# A nanobody on the helical face of an Hpt domain

The surface our nanobody covers is mostly helical, a hydrophobic patch bordered by charged side chains. It belongs to an Hpt domain-containing protein from an unclassified Rhizobacter.

Here is the target: MNFPKVTFDTRRALADFDGDADSIAKVLLAFLEDLDTGRTALEDAPARGRAAYAAVLHELANSLESIWCFDAGRRVREIERSCHGGEVLDTVLVQHEVTQLLEAAADGAREWLRQRFS

And here is the starting binder: QVQLQESGGGLVQPGGSLRLSCAASGLTSSDAIMGWFRQAPGKEREFVAMIYWGRKWTDYADSVKGRFTISRDNGKNTVYLQMDSLKPEDTAVYYCAADELSNNFTSEGEPNLSWGQGTQVTVSS

Here is the predicted structure of the unmutated complex.
Amino acid sequence: MNFPKVTFDTRRALADFDGDADSIAKVLLAFLEDLDTGRTALEDAPARGRAAYAAVLHELANSLESIWCFDAGRRVREIERSCHGGEVLDTVLVQHEVTQLLEAAADGAREWLRQRFS
Amino acid sequence: QVQLQESGGGLVQPGGSLRLSCAASGLTSSDAIMGWFRQAPGKEREFVAMIYWGRKWTDYADSVKGRFTISRDNGKNTVYLQMDSLKPEDTAVYYCAADELSNNFTSEGEPNLSWGQGTQVTVSS
Repeated sequence: MNFPKVTFDTRRALADFDGDADSIAKVLLAFLEDLDTGRTALEDAPARGRAAYAAVLHELANSLESIWCFDAGRRVREIERSCHGGEVLDTVLVQHEVTQLLEAAADGAREWLRQRFS
Repeated sequence: QVQLQESGGGLVQPGGSLRLSCAASGLTSSDAIMGWFRQAPGKEREFVAMIYWGRKWTDYADSVKGRFTISRDNGKNTVYLQMDSLKPEDTAVYYCAADELSNNFTSEGEPNLSWGQGTQVTVSS
């Protein structure tokens, strides 16, 4: 089974921090430290209603963009827009897709940090 | 400059345990990543475990999850690797590494890394 792959715009990360790779690492660490909070928020959100779900998706998309994971962030924002548009969502499929994107981003962030030692 | 001294390596039987220590001197940043890497003969050095010095975040290679535990001593600049259920495949030189997140990086944007000299772990019957 192939898991979804995510990409990181590492050139944009370096540009955003004027080549300061240490600051980039601190951003990645912050994302990883908040991951359990994000997972819990995603798990709980559908039961709280559509507006709460859209708000969680909004914040997750922001978090993905903050680590330069723009394709995954864009996909989560598309799903958020569907919530706002009143479209019928298959919550099981949406939860699975968003969880897979979040986990792939977390795996990539960990790998990015490990590569500092290469 | 950070200097790293590993200890605790040795010869053990399969299924045995060892505890590696890495004493750091000269560490000035509370925002450091410290970790363990290993290199078996004829192989490339590989990641084993990391700990973020400023927080309790840890990470492990899949091959050691559930068997190895990285930790730190709050009163000392020392990182430990507890290795349980050792296998012959764990035989390697184990290196401690420190990555100070001090915003002092090379002109190429590379991190400021320090490495120990390594300690041998041999798992053999």

The structures are models, so every effect on binding is a prediction. Numbering runs sequentially along each chain, without an antibody scheme. We compare each variant with the parent, the best design so far.

## D31Y/D59L

We begin with two binder salt bridges: Asp31 in CDR1 to target Lys26, and Asp59 in CDR2 to target Arg114. Asp59 also touches target Arg110. Predicted affinity decreases sharply, and the variant cannot be placed reliably. Losing both charge pairs is a plausible cause.

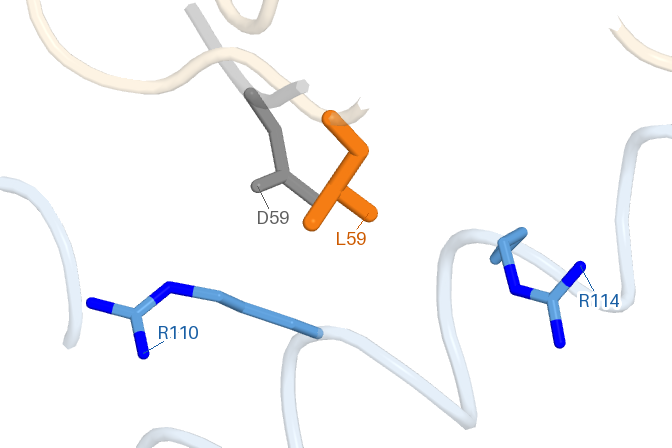
D59L near target Arg110 and Arg114, with the old side chain gray, the new one orange and target residues blue. Here and below, any dashes link polar atoms that lie close in one sampled model; some don't hold up in repeat predictions, and the text doesn't count them.

## D31Y/L101R

Binder Asp31 again gives up its charge, while CDR3 Leu101, against target Ala25 and Lys26, becomes arginine. The decrease in predicted affinity is large, with no dependable pose. Both substitutions make the surroundings of that lysine more positive, which may repel it.

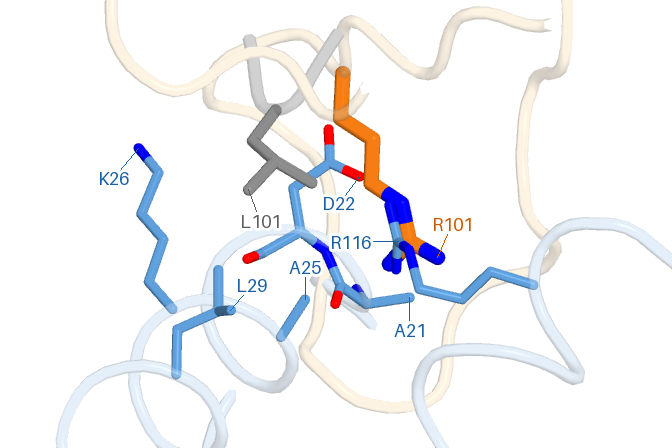
L101R, laid onto the parent's pose, near target Asp22, Ala25 and Lys26.

## Y52V/F105W

Binder Tyr52 in CDR2 rests on target Leu29 and Glu33, and Phe105 in CDR3 on target Asp20. Predicted affinity decreases. Valine reaches only Leu29, tryptophan shifts to target Ala21, and binder Leu101 leaves target Ala25. Thinner packing may be the cost.

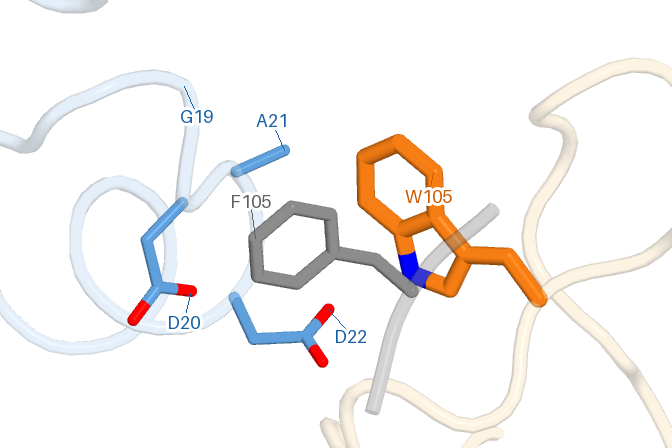
F105W beside target Asp20 and Ala21.

## D59R/F105P

Now binder Asp59, the partner of target Arg114, reverses its charge, and proline replaces Phe105 beside target Asp20. Predicted affinity decreases steeply, and the pose is uncertain. An arginine facing target Arg110 and Arg114 should be repelled, though proline could also distort CDR3.

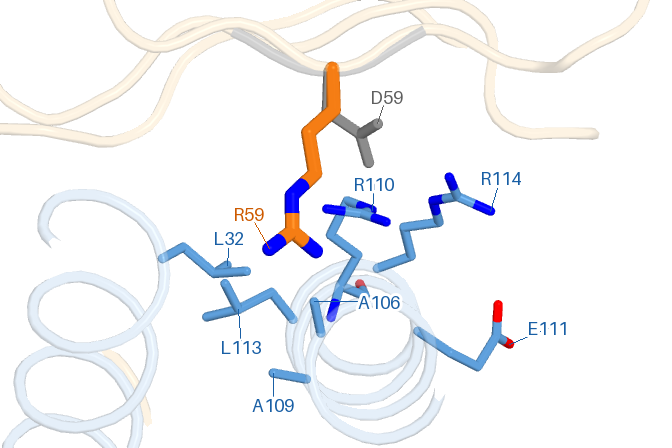
D59R, laid onto the parent's pose, near target Arg110 and Arg114.

## D99N/S102G

Asp99, in the binder's CDR3, pairs with target Arg116 and touches Phe117, but sits near the like charge of target Asp22, which binder Ser102 grazes. We see a large decrease in predicted affinity and no trustworthy placement. Perhaps the salt bridge outweighs the repulsion, or glycine loosens the loop.

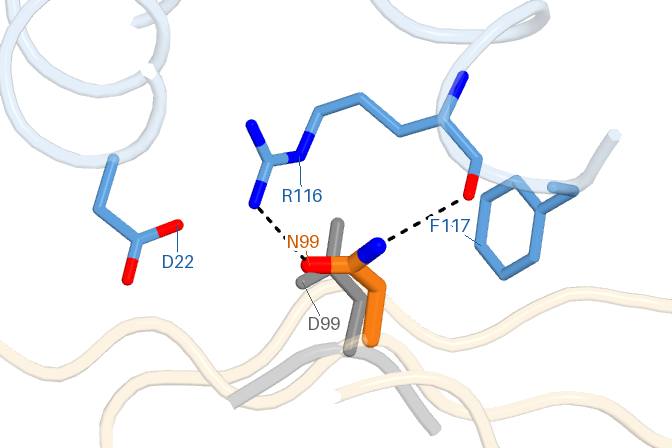
D99N among target Asp22, Arg116 and Phe117.

## D59W/G109V

Tryptophan replaces binder Asp59 at target Arg110 and Arg114, and valine replaces CDR3 Gly109, which skims target Gly19 and Ala21. Predicted affinity decreases heavily. Valine still only skims, while tryptophan touches Arg110 without the Arg114 bridge, and neighboring CDR2 contacts fall away. Bulk appears to be a poor substitute for charge here.

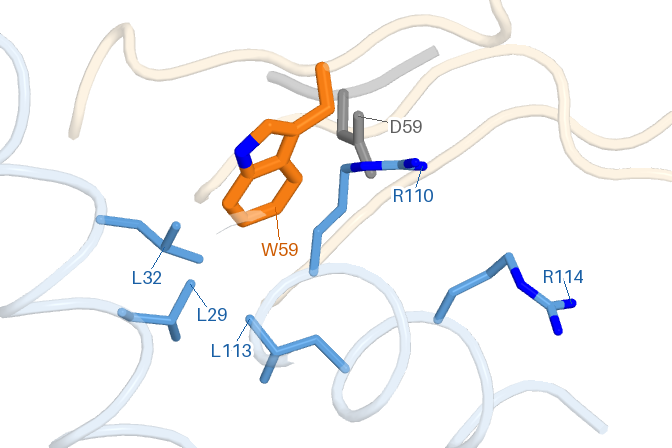
D59W near target Arg110, Leu113 and Arg114.

## D99N/G109S

Binder Asp99, bridged to target Arg116, again becomes asparagine, now with serine for the lightly touching Gly109. This gives a decrease in predicted affinity. Asparagine keeps target Phe117 but loses the bridge, and serine makes no lasting contact. The shared substitution casts suspicion on the missing charge.

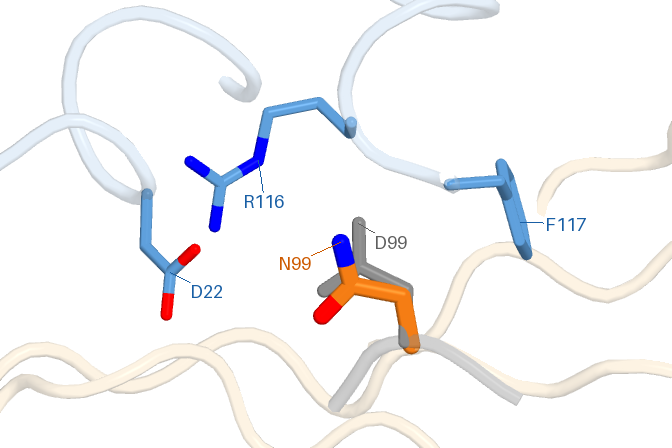
D99N with target Asp22, Arg116 and Phe117.

## R55N/P111L

In the binder, CDR2 Arg55 forms a salt bridge with target Glu33, and CDR3 Pro111 leans on target Arg116. Predicted affinity decreases greatly. Without a credible pose, we cannot tell a lost charge pair from an altered loop shape.

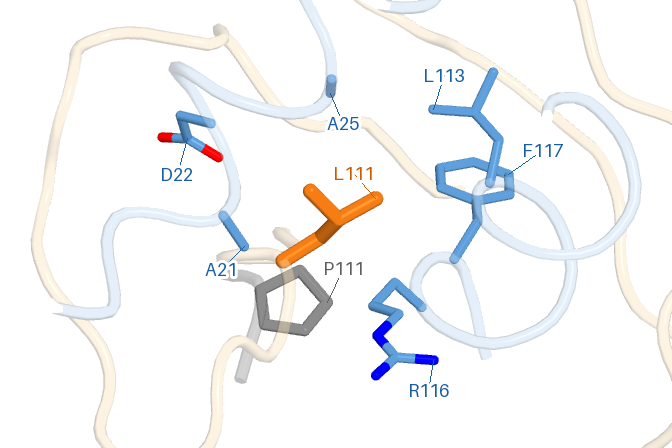
P111L near target Ala21, Arg116 and Phe117.

## D99S/S102N

Serine replaces binder Asp99 at target Arg116, and asparagine replaces Ser102 at the edge of target Asp22. Again predicted affinity decreases sharply. Asn102 hydrogen-bonds to target Asp22 and Lys26, while Ser99 retains only target Phe117. The new bonds apparently cannot offset the missing salt bridge and other lost contacts.

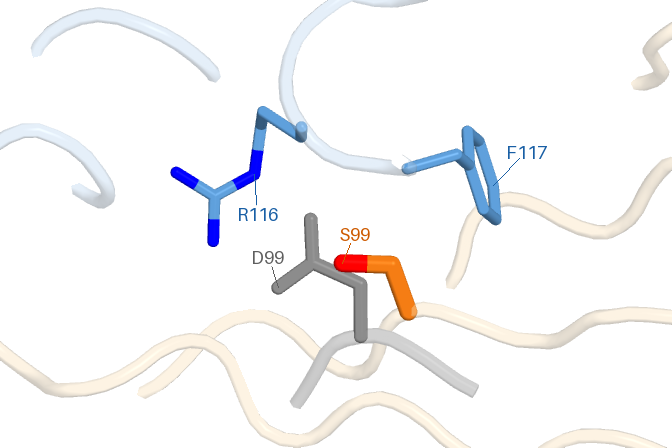
D99S beside target Arg116 and Phe117.

## F105S/T106K

Binder Phe105 touches target Asp20, while its neighbor Thr106 has no stable partner. Predicted affinity increases, and this variant becomes the parent. Neither new residue holds a contact, and binder Leu101 loses its backbone hydrogen bond to target Lys26, so the contacts leave the gain unexplained.

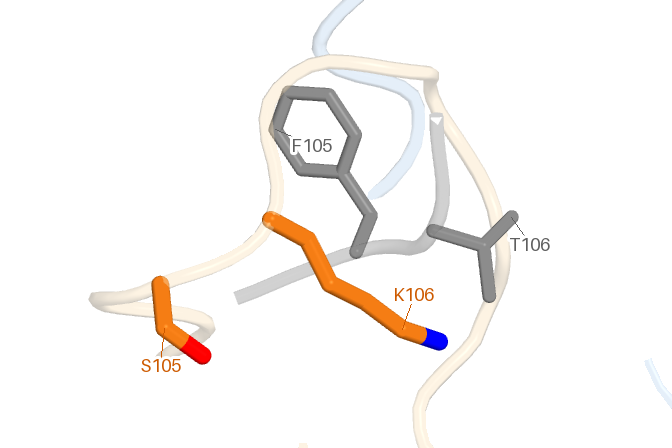
F105S/T106K, with the old binder laid onto the new pose and no target residue close enough to draw.

## I33L/L113V

These substitutions are conservative: binder Ile33 in CDR1 touches target Leu29 and Phe117, and binder Leu113 in CDR3 also meets Phe117. Predicted affinity increases, so we carry both forward. The same partners remain, while target Lys26 regains its bond to binder Leu101 and packs with binder Asp31. The hydrophobic surfaces may simply fit better.

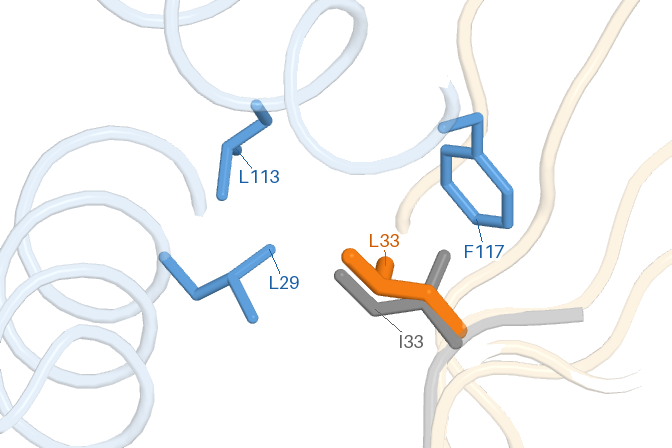
I33L near target Leu29, Leu113 and Phe117.

## L101I/E108D

In CDR3, binder Leu101 lies against target Ala25 and Lys26, and Glu108 brushes target Gly19. Here predicted affinity decreases. Asp108 loses touch, and isoleucine adds target Asp22 and Leu29. But binder Asp31 loses its salt bridge and binder Leu33 leaves Leu29, suggesting that the new packing displaces CDR1.

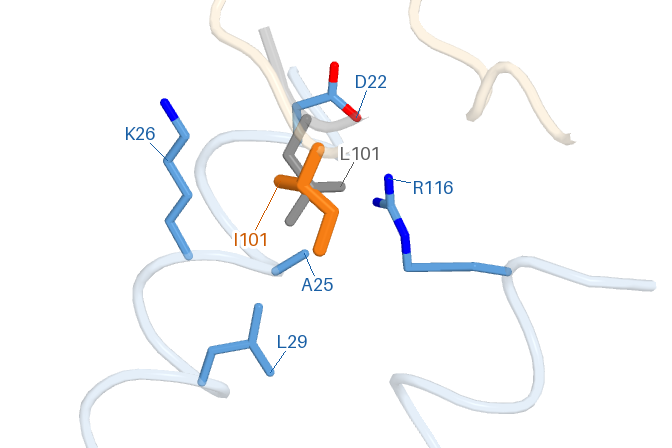
L101I among target Asp22, Ala25, Lys26 and Leu29.

## D31W/P111S

We return to binder Asp31, paired with target Lys26, and Pro111, against target Arg116. The result is a decrease in predicted affinity. Serine keeps Arg116 and hydrogen-bonds to its backbone, but tryptophan finds no steady partner, and hydrophobic packing thins elsewhere. Losing the Lys26 bridge is a likely contributor.

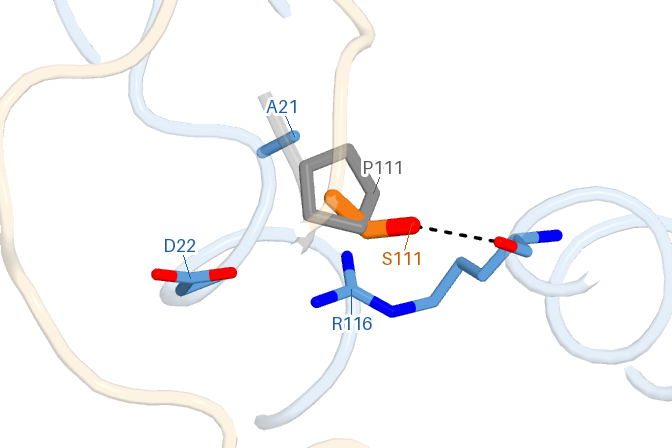
P111S near target Ala21, Asp22 and Arg116.

## R55G/W57F

Both binder side chains shrink: Arg55, bridged to target Glu33, and Trp57, which covers target Leu29, Leu32, Glu33 and Arg110. Predicted affinity increases, giving us a new parent. Glycine hardly reaches Glu33, but binder Lys56 and Phe57 now make backbone hydrogen bonds with it. Phe57 and binder Leu33 also gain target Leu113. CDR2 probably settles closer, making that salt bridge dispensable.

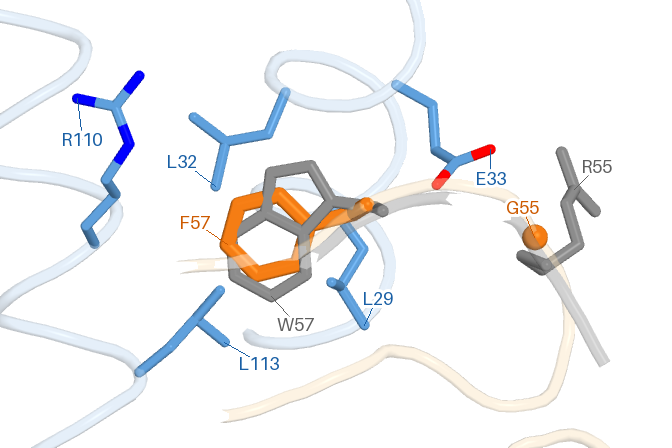
R55G/W57F with target Leu29, Leu32, Glu33, Arg110 and Leu113.

## A98Y/D99E

Binder Ala98 just reaches target Phe117, and Asp99 pairs with target Arg116. Predicted affinity decreases. Glutamate preserves the bridge and remains near target Asp22, while tyrosine adds no real contact. The contacts offer no clear cause, though either larger side chain might strain CDR3.

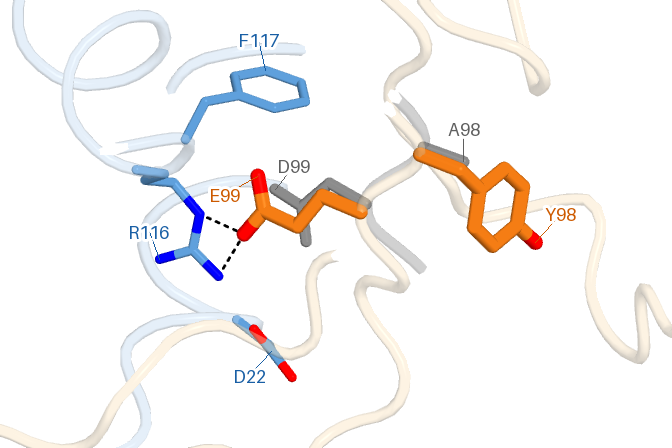
A98Y/D99E near target Asp22, Arg116 and Phe117.

## N104H/P111Y

Binder Asn104 has no regular partner, and Pro111 touches target Arg116. Predicted affinity is essentially unchanged, so the parent stays. Histidine remains unengaged, while tyrosine keeps Arg116 and adds target Ala21. This edge seems to accept a ring without rewarding it.

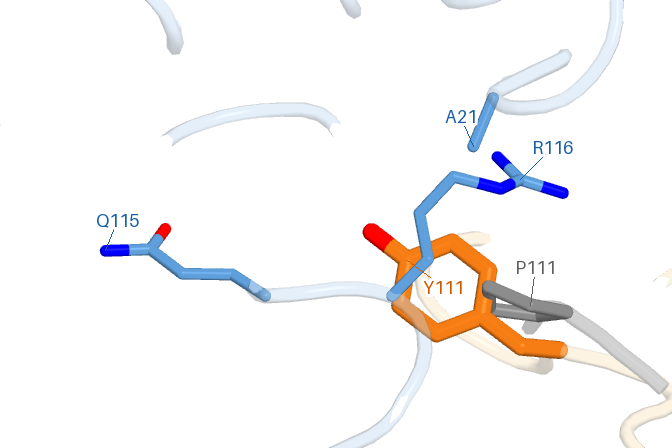
P111Y near target Ala21, Gln115 and Arg116.

## M50E/G55R

In CDR2, binder Met50 lies against target Leu113 and Arg114, and Gly55 is at the fringe of target Glu33. Predicted affinity decreases substantially. Arginine restores its salt bridge, but binder Lys56 loses its bond to Glu33, and Glu50 scarcely meets the target. Earlier parents tolerated Arg55, so the likelier problem is a carboxylate in a hydrophobic spot.

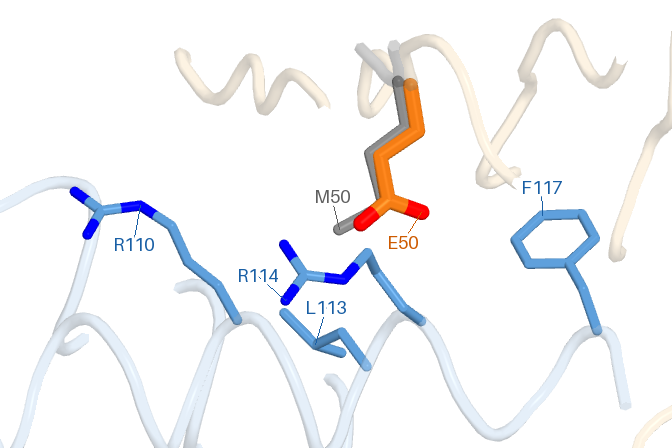
M50E near target Arg110, Leu113, Arg114 and Phe117.

## What this target wants

The best design carries F105S/T106K, I33L/L113V and R55G/W57F. Its modeled interface is confident, and its predicted affinity is far above that of the starting binder.

Here is its sequence: QVQLQESGGGLVQPGGSLRLSCAASGLTSSDALMGWFRQAPGKEREFVAMIYWGGKFTDYADSVKGRFTISRDNGKNTVYLQMDSLKPEDTAVYYCAADELSNNSKSEGEPNVSWGQGTQVTVSS

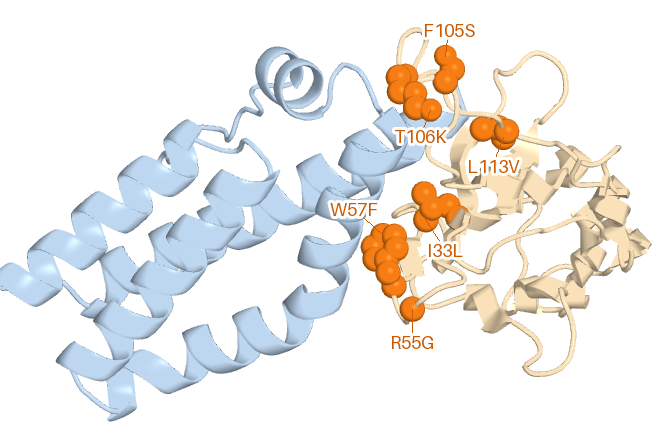
The final complex, with the target pale blue, the binder pale orange and side chains that differ from the start as orange spheres.

Since the substitutions came in pairs, our lessons about single positions are inferences. The predictions favor a closely fitted hydrophobic center. Binder Leu33, Met50, Tyr52 and Phe57 together cover target Leu29, Leu32 and Leu113, while binder Leu33, Phe37, Ala97, Val113 and Trp115 surround target Phe117.

Around that center, they favor binder aspartates at 31, 59 and 99, facing target Lys26, Arg114 and Arg116. Every variant replacing one of them has lower predicted affinity. They also favor leucine at binder 101, beside target Ala25 and Lys26, and a compact CDR2 whose backbone reaches target Glu33.

What they discourage is removing those acids, putting a charge at binder 50, or adding positive charge opposite the target's lysine and arginines. Extra contacts alone are a poor guide: on this surface, the modeled gains come with similar or smaller side chains at the interface.